# Designing a minibinder for a SiaC family protein

The target is a SiaC family regulatory phosphoprotein domain-containing protein from the Bacteroidota/Chlorobiota group.

Target sequence: MEVIKIIGTDDTPSVTLDAQNEIFEISGRSLPEDVAAFYEPILDWLDRYAEEPNEKTVFNFKLVYFNTASSKLILDILLKLEEMHEDDKEILIRWHFPEDDEDMEEAGEEYADIVEVPFEQVSYSLD

Starting minibinder: QKKRKRRSSHESEKEYKKEKKKLIRFIGFAFFLAFFFFLDLYEEAKKVKENGGAEGKRLLEKMLRLYAKLFRRFFIRLAKIIARLVEAEALLQ

Predicted starting complex, target first:
């Protein structure tokens, strides 16, 4: 399984998808100019991963901001993970949010109620 | 009225405003979910026309079942937010 490693910018998140080392992380800021183009390789990777997923997948979101267009692609990622969970793979979504960021905390709660996948919210300090 | 009741009422008003804010944000998300559904439906309808037959129909039905699940889950959360909002409002009376 190939490894995705995308270095983030001020406007695009960092992405690491490495099945062998069990690293699944999207972090930083998500407001790409062409959101569909940015997320396409990630969604395509997940389609291939879903053919023979690891028995356990912990998928980490550590976003500090994302725009409305990104929210659809994040939902698409979560739904692909839900499909693996429906096929009896252990999936855990870990949603990290800054402890004083009410909007990011609420976004996690909204996704957690929309998808039927084990979902853990984890606060962290920005210091 | 008791001093303790006044502090409990202040906390209830904070909770009411918090739940109302959640409702407004979640209603906003509903509009985007509905918009995404129509965009996906349009794209799948084009694929059915291009691919035709049983495979196109199967993919469209799978997408529709997915969104039916999403809308059901959305309305369940909406009902919970409204229930908490009504409960918080009653405590302010």
């Amino acid at each position: 399984m190939e490894v995705i490693k995308i270095i983030g910018t001020d406007d695009t998140p960092s992405v690491t998808l490495d099945a062998q080392n069990e690293i699944f992380e999207i972090s930083g800021r998500s407001l790409p100019e062409d959101v569909a183009a940015f997320y396409e390789p990630i969604l395509d990777w997940l389609d291939r991963y879903a053919e023979e997923p690891n028995e356990k997948t912990v998928f980490n979101f550590k976003l500090v901001y994302f725009n409305t267009a990104s929210s659809k692609l994040i939902l698409d990622i979560l739904l692909k993970l839900e499909e693996m969970h429906e096929d009896d793979k252990e999936i855990l979504i870990r949603w990290h949010f800054p402890e004083d960021d009410e909007d990011m905390e609420e976004a996690g709660e909204e996704y957690a109620d929309i998808v039927e996948v084990p979902f853990e919210q984890v606060s962290y300090s920005l210091d | 009225q008791k001093k303790r009741k006044r502090r409990s009422s202040h906390e209830s008003e904070k909770e009411y405003k918090k739940e109302k804010k959640k409702l407004i944000r979640f209603i906003g998300f509903a509009f985007f979910l509905a918009f995404f559904f129509f965009l996906d439906l349009y794209e799948e309808a084009k694929k059915v026309k291009e691919n035709g037959g049983a495979e196109g129909k199967r993919l469209l039905e799978k997408m529709l079942r997915l969104y039916a699940k999403l809308f059901r889950r959305f309305f369940i959360r909406l009902a919970k937010i409204i229930a908490r909002l009504v409960e918080a409002e009653a405590l302010l009376q």

All structures and binding effects described here are computed predictions, not measurements.

## Step 1

What does F26Y/L70F, one edit in each binder helix, do to the starting design, our first baseline?

Prediction: The variant is expected to be a much weaker binder. In the baseline, Phe26 rests against the target's Glu110 and Leu70 against its Leu79. An added hydroxyl or a bulkier ring may fit poorly there, but the variant has no reliable pose to show which.

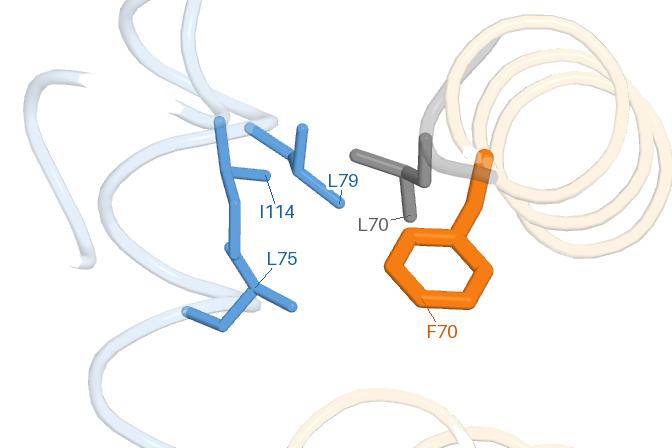
L70F near target Leu75, Leu79 and Ile114, with the old side chain gray, the new one orange and target residues blue. Only one of the repeated predictions is pictured each time, with dashes for its possible hydrogen bonds; the description keeps to bonds found in a majority of the models.

## Step 2

How does F32V/D40Y, in the binder's first helix, compare?

Prediction: A far weaker binder is expected, and its placement is uncertain. Valine shortens the side chain that meets the target's Thr68, while tyrosine removes the charge that pairs with its Lys72. Either change could be responsible.

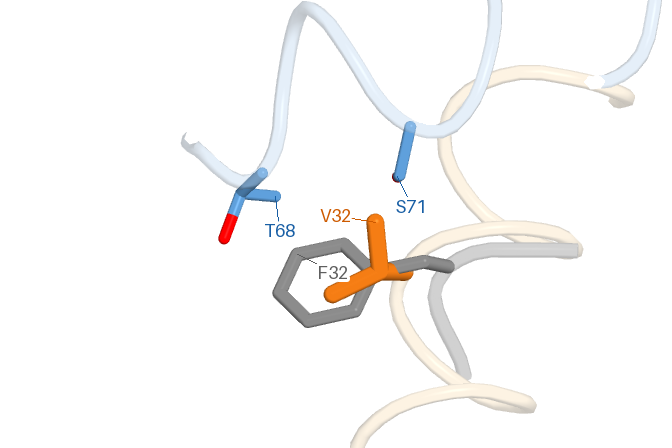
F32V beside target Thr68 and Ser71.

## Step 3

What follows from F26D/F36L/R73Q?

Prediction: Modelled binding weakens sharply, leaving no dependable pose. Aspartate puts a negative charge where Phe26 met the target's Glu110, and leucine replaces the ring lying against its Lys72. Neutral glutamine cannot reproduce Arg73's salt bridges to target Glu82 and Glu116.

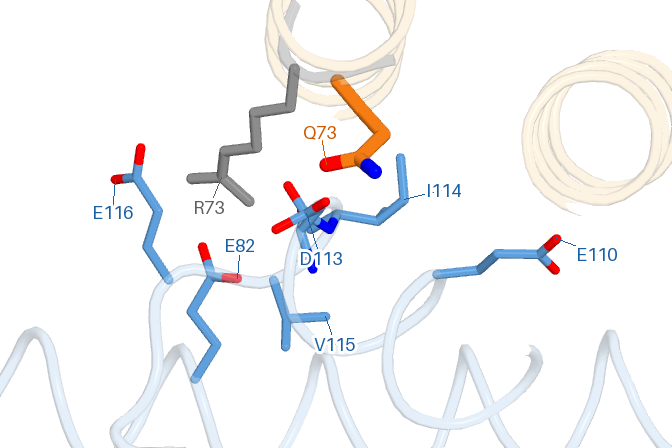
R73Q, overlaid on the baseline pose, near target Glu82, Ile114 and Glu116.

## Step 4

Would K21P/R25W/R73Y help or hurt?

Prediction: This should be a much weaker binder. The edits remove three positive charges, which paired with the target's Glu102, Asp103, and Glu82 and Glu116, respectively. Proline may also disturb the first helix, though no trustworthy complex emerges to inspect.

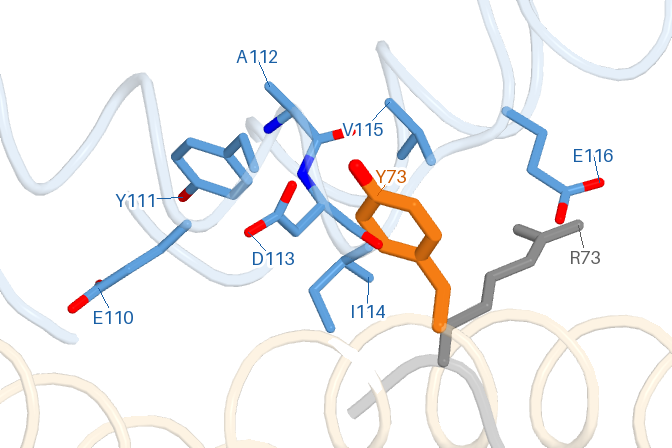
R73Y, overlaid on the baseline pose, near target Asp113, Ile114 and Glu116.

## Step 5

Where does R25L/L33F/R77P leave the design?

Prediction: Far below the baseline in expected binding, with its position unresolved. The binder gives up Arg25, which paired with target Asp103, and Arg77, which paired with Glu106 and Asp113. Proline could bend the second helix, and phenylalanine adds bulk where Leu33 only grazed the target's Leu75.

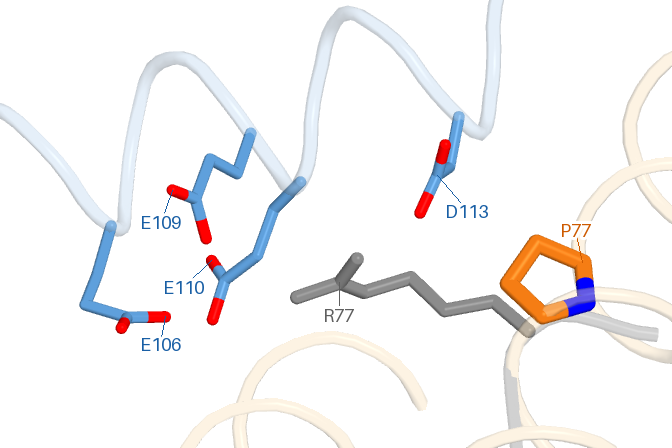
R77P, overlaid on the baseline pose, near target Glu106, Glu110 and Asp113.

## Step 6

What is the effect of F29Y/F36S/L66K?

Prediction: The result is expected to be a weaker binder. Tyr29 lies against the target's Ser71 and Leu75, whereas Phe29 met Ile114. Ser36 and Lys66 still touch target Lys72 and Leu79, respectively, but probably make poorer nonpolar partners. The binder's Arg77 also loses its salt bridge to target Glu106.

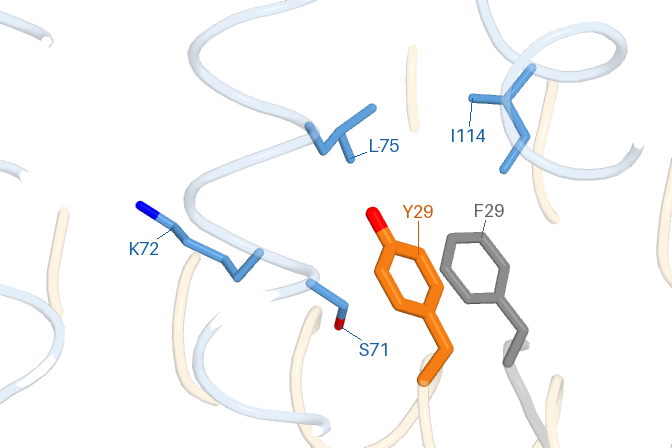
F29Y among target Ser71, Lys72, Leu75 and Ile114.

## Step 7

How does F26L/F36L/L70R fare?

Prediction: Computed binding falls steeply, and no convincing pose remains. Leucines offer less surface than the rings that covered the target's Glu110 and Lys72. Arginine brings a charge to a spot facing the target's nonpolar Leu79, which may be costly.

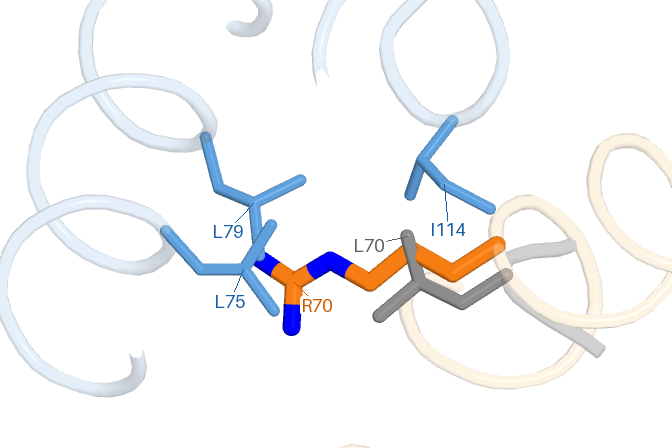
L70R, overlaid on the baseline pose, near target Leu75, Leu79 and Ile114.

## Step 8

What happens with K22N/F32Y?

Prediction: The variant is expected to be a stronger binder, and it becomes the baseline. Phe32 touched the target's Thr68, while Tyr32 also reaches Ala69 and Lys72. Asn22 stays against target Glu106 but gives up lysine's salt bridge to Glu109, which the binder's Arg77 picks up. The salt bridge from binder Asp40 to target Lys72 disappears. Tyrosine's wider reach plausibly helps, although neither edit is tested alone.

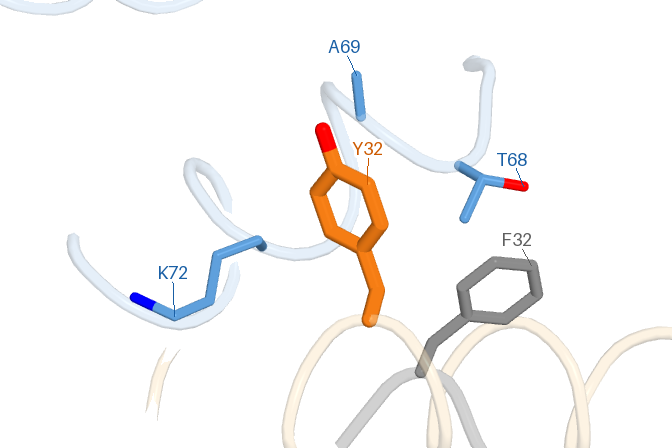
F32Y beside target Thr68, Ala69 and Lys72.

## Step 9

Does K21Y/I27T/A45G change the picture?

Prediction: Yes, it is expected to give a much weaker binder. Lys21 pairs with the target's Asp103 in this baseline, whereas Tyr21 only brushes Glu106. The binder's Asn22 and Phe26 also lose their contacts. Positions 27 and 45 make no lasting contact before or after, though glycine could loosen the helix.

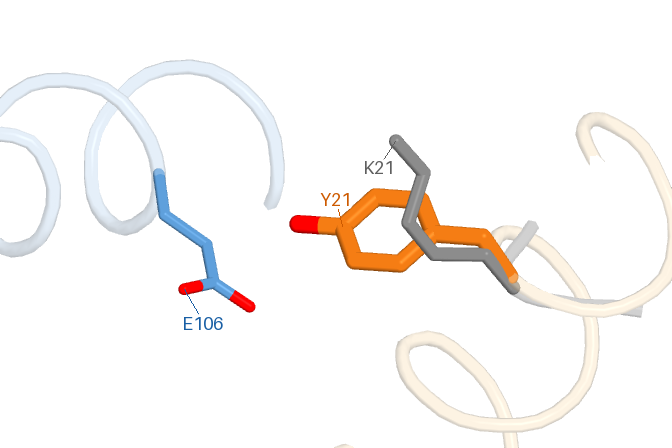
K21Y near target Glu106, with the old binder overlaid on the new pose.

## Step 10

What about K18E/N22Q/R73K?

Prediction: Expect a far weaker binder, with no reliable placement. Glu18 brings a like charge toward the target's Glu102, and glutamine lengthens the side chain beside its Glu106. Lys73 stays positive but lacks arginine's broad hydrogen-bonding tip, so it may fail to hold target Glu82, Glu116 and the Ile114 backbone together.

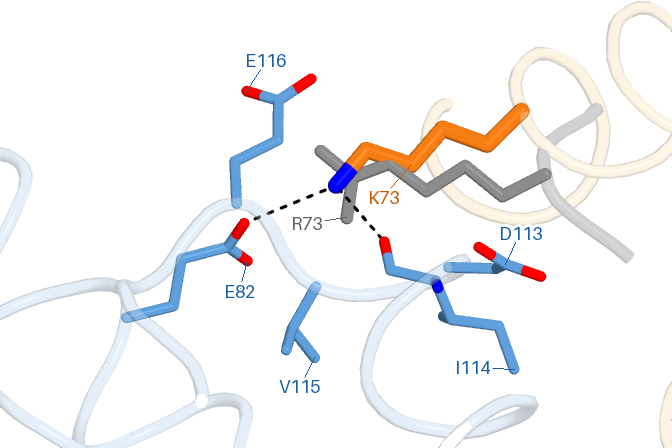
R73K near target Glu82, Ile114 and Glu116.

## Step 11

How much difference does I27T/F74I make?

Prediction: Expected binding is about the same, so the baseline stays. Ile74 meets the target's Ile114 just as Phe74 did, and position 27 remains out of steady contact. Binder Phe29 gains a contact with Ile114 while Phe26 loses one, suggesting an even trade.

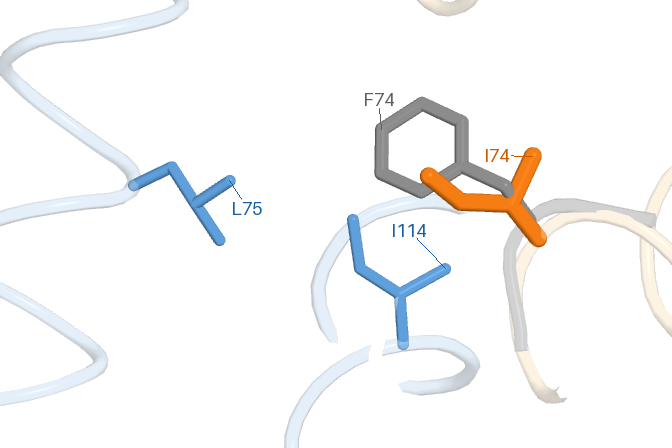
F74I beside target Leu75 and Ile114.

## Step 12

What comes of E19R/K69R?

Prediction: A much weaker binder is expected, without a credible pose. Binder Glu19 had no steady target contact, and arginine preserves the charge with which Lys69 engaged the target's Glu82 and Glu86. The contacts do not explain this loss.

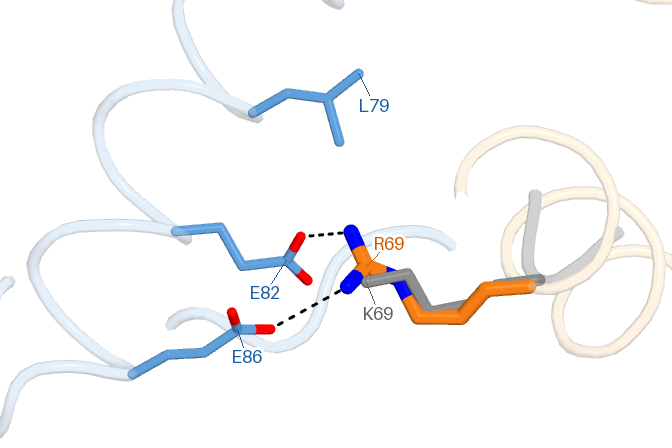
K69R near target Leu79, Glu82 and Glu86.

## Step 13

How does F26Y/R73Y/R84K measure up?

Prediction: It is modelled as a far weaker binder, and its pose is unsettled. Tyrosine adds a polar group where Phe26 met the target's Glu110 and Ile114. Tyr73 again lacks the charge for target Glu82 and Glu116, while Lys84 shortens the side chain that paired with its Glu106.

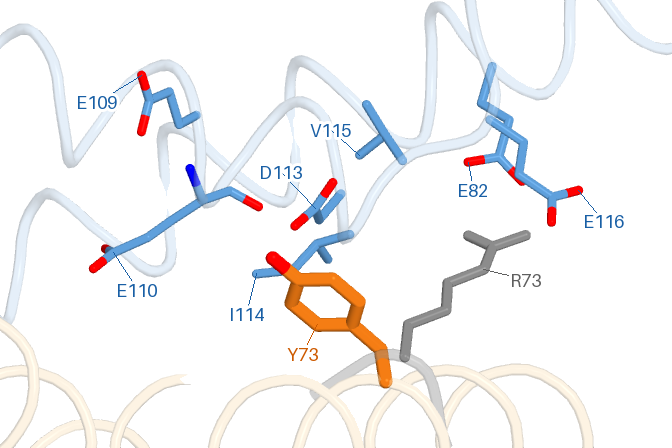
R73Y, overlaid on the baseline pose, near target Glu82, Ile114 and Glu116.

## Step 14

What does F37I/F74I do?

Prediction: Little change in binding is expected, and neither edit is kept. Ile74 again preserves the contact with target Ile114. Ile37 just skims the target's Lys72, where Phe37 made no steady contact. Binder Arg25 gains contacts while Tyr32, Lys69 and Arg77 each lose one, and these shifts may cancel.

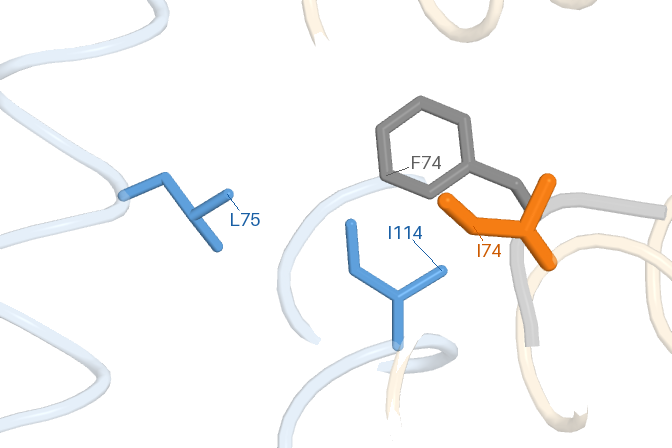
F74I next to target Leu75 and Ile114.

## Step 15

And E44L/K69R/F74I?

Prediction: This combination is expected to be a stronger binder, and all three edits enter the baseline. Arg69 keeps lysine's salt bridges to the target's Glu82 and Glu86 and adds Glu116. Binder Arg73 releases Glu82 and gains a hydrogen bond to the target's Asp113 backbone. Ile74 stays on target Ile114, and position 44 makes no steady contact either way.

Arginine's longer reach may help, but K69R also appears in the much weaker design of step 12, so the credit belongs to the combination.

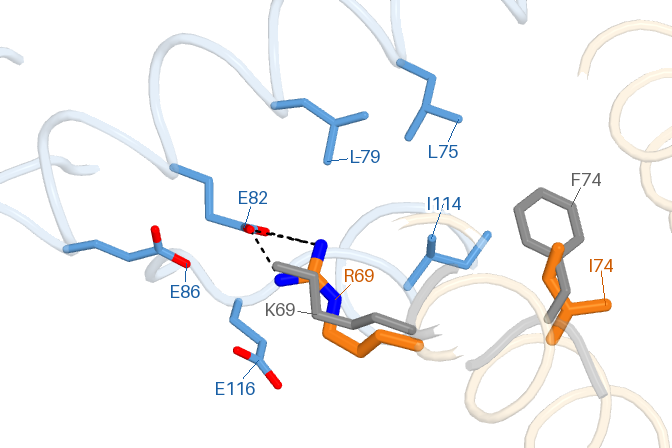
K69R and F74I near target Glu82, Glu86, Ile114 and Glu116.

## Step 16

What should we expect from K21Y/F37I/L60H?

Prediction: A much weaker binder. Tyr21 hydrogen-bonds to the target's Asp103 and lies against it, but gives up lysine's salt bridge. Ile37 only brushes target Lys72, and position 60 stays off the interface. Binder Arg69 loses target Glu116, and Leu70 shifts from target Leu79 to Ile114. Together with step 9, this suggests that the charge at position 21 matters.

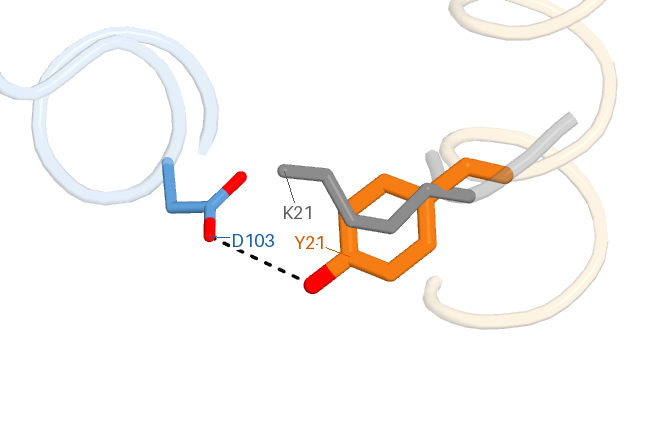
K21Y beside target Asp103.

## Step 17

Where does N22R/L70M/K80G land?

Prediction: It is expected to be a weaker binder than the baseline. Arg22 turns asparagine's simple contact with target Glu106 into a salt bridge, but Gly80 loses lysine's bridge to target Asp113 and may soften the helix. Met70 meets the target's Ile114 instead of Leu79. Binder Phe26, Phe29 and Tyr32 each shed a contact, so the losses seem to outweigh the new pairing.

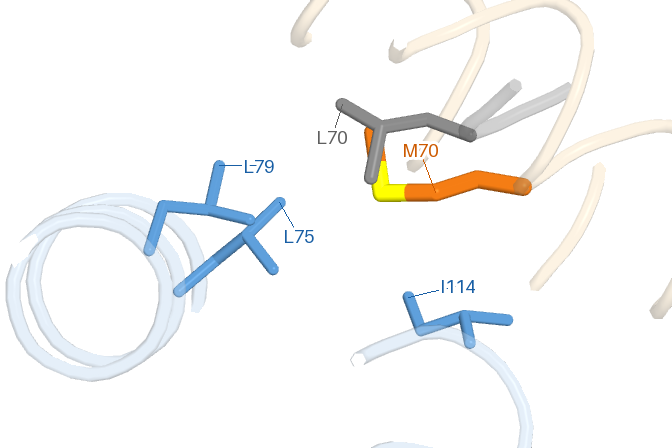
L70M among target Leu75, Leu79 and Ile114.

## Step 18

What results from R25H/F29L/R73I?

Prediction: Computed binding drops sharply, with no dependable pose. Mostly neutral histidine is a poor substitute in Arg25's salt bridge to target Glu110, and leucine removes the ring against its Ser71 and Ile114. Isoleucine cannot supply Arg73's polar bonds to target Glu116 and the Asp113 backbone.

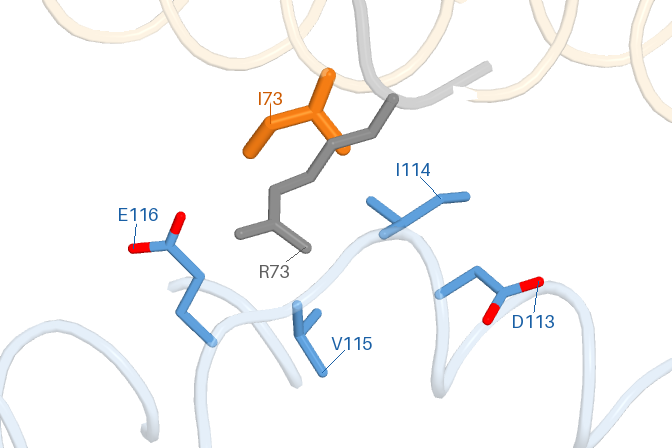
R73I near target Asp113, Ile114 and Glu116.

## What this target wants from a binder

The best design comes from step 15 and carries K22N/F32Y/E44L/K69R/F74I. It is expected to be a much stronger binder than the starting design, and its interface is predicted with confidence.

Final sequence: QKKRKRRSSHESEKEYKKEKKNLIRFIGFAFYLAFFFFLDLYELAKKVKENGGAEGKRLLEKMLRLYARLFRRIFIRLAKIIARLVEAEALLQ

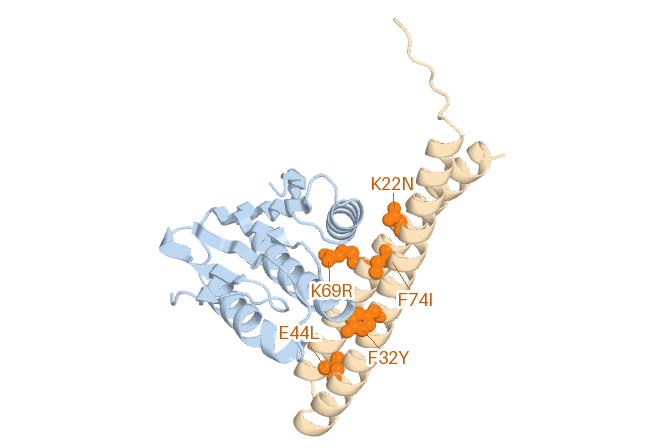
The final complex, with the target pale blue, the binder pale orange and side chains that differ from the start as orange spheres.

The predictions favor long, positive side chains facing the target's acidic residues. On the binder's first helix, Lys21 and Arg25 pair with target Asp103 and Glu110. On the second, Arg69 and Arg73 engage the target's Glu82, Glu86 and Glu116 region, while Arg77, Lys80 and Arg84 cover its Glu106, Glu109 and Asp113. Position 22 manages with neutral asparagine.

They also favor aromatic and nonpolar packing alongside those charges. Binder Phe26, Phe29 and Ile74 gather around target Ile114, with position 74 accepting phenylalanine too. Binder Tyr32, Leu33 and Phe36 cover the target's helix from Thr68 to Leu75, and Leu66 and Leu70 meet its Leu79.

The predictions argue against replacing binder Arg73, even with lysine, or changing Lys21, Arg25 or Phe26, since every such variant is expected to be a much weaker binder. They also discourage shrinking the rings at 29, 32 and 36, placing charges against target Leu79, and putting proline or glycine in the helices. Because every step combines edits, these preferences are inferred from patterns across variants.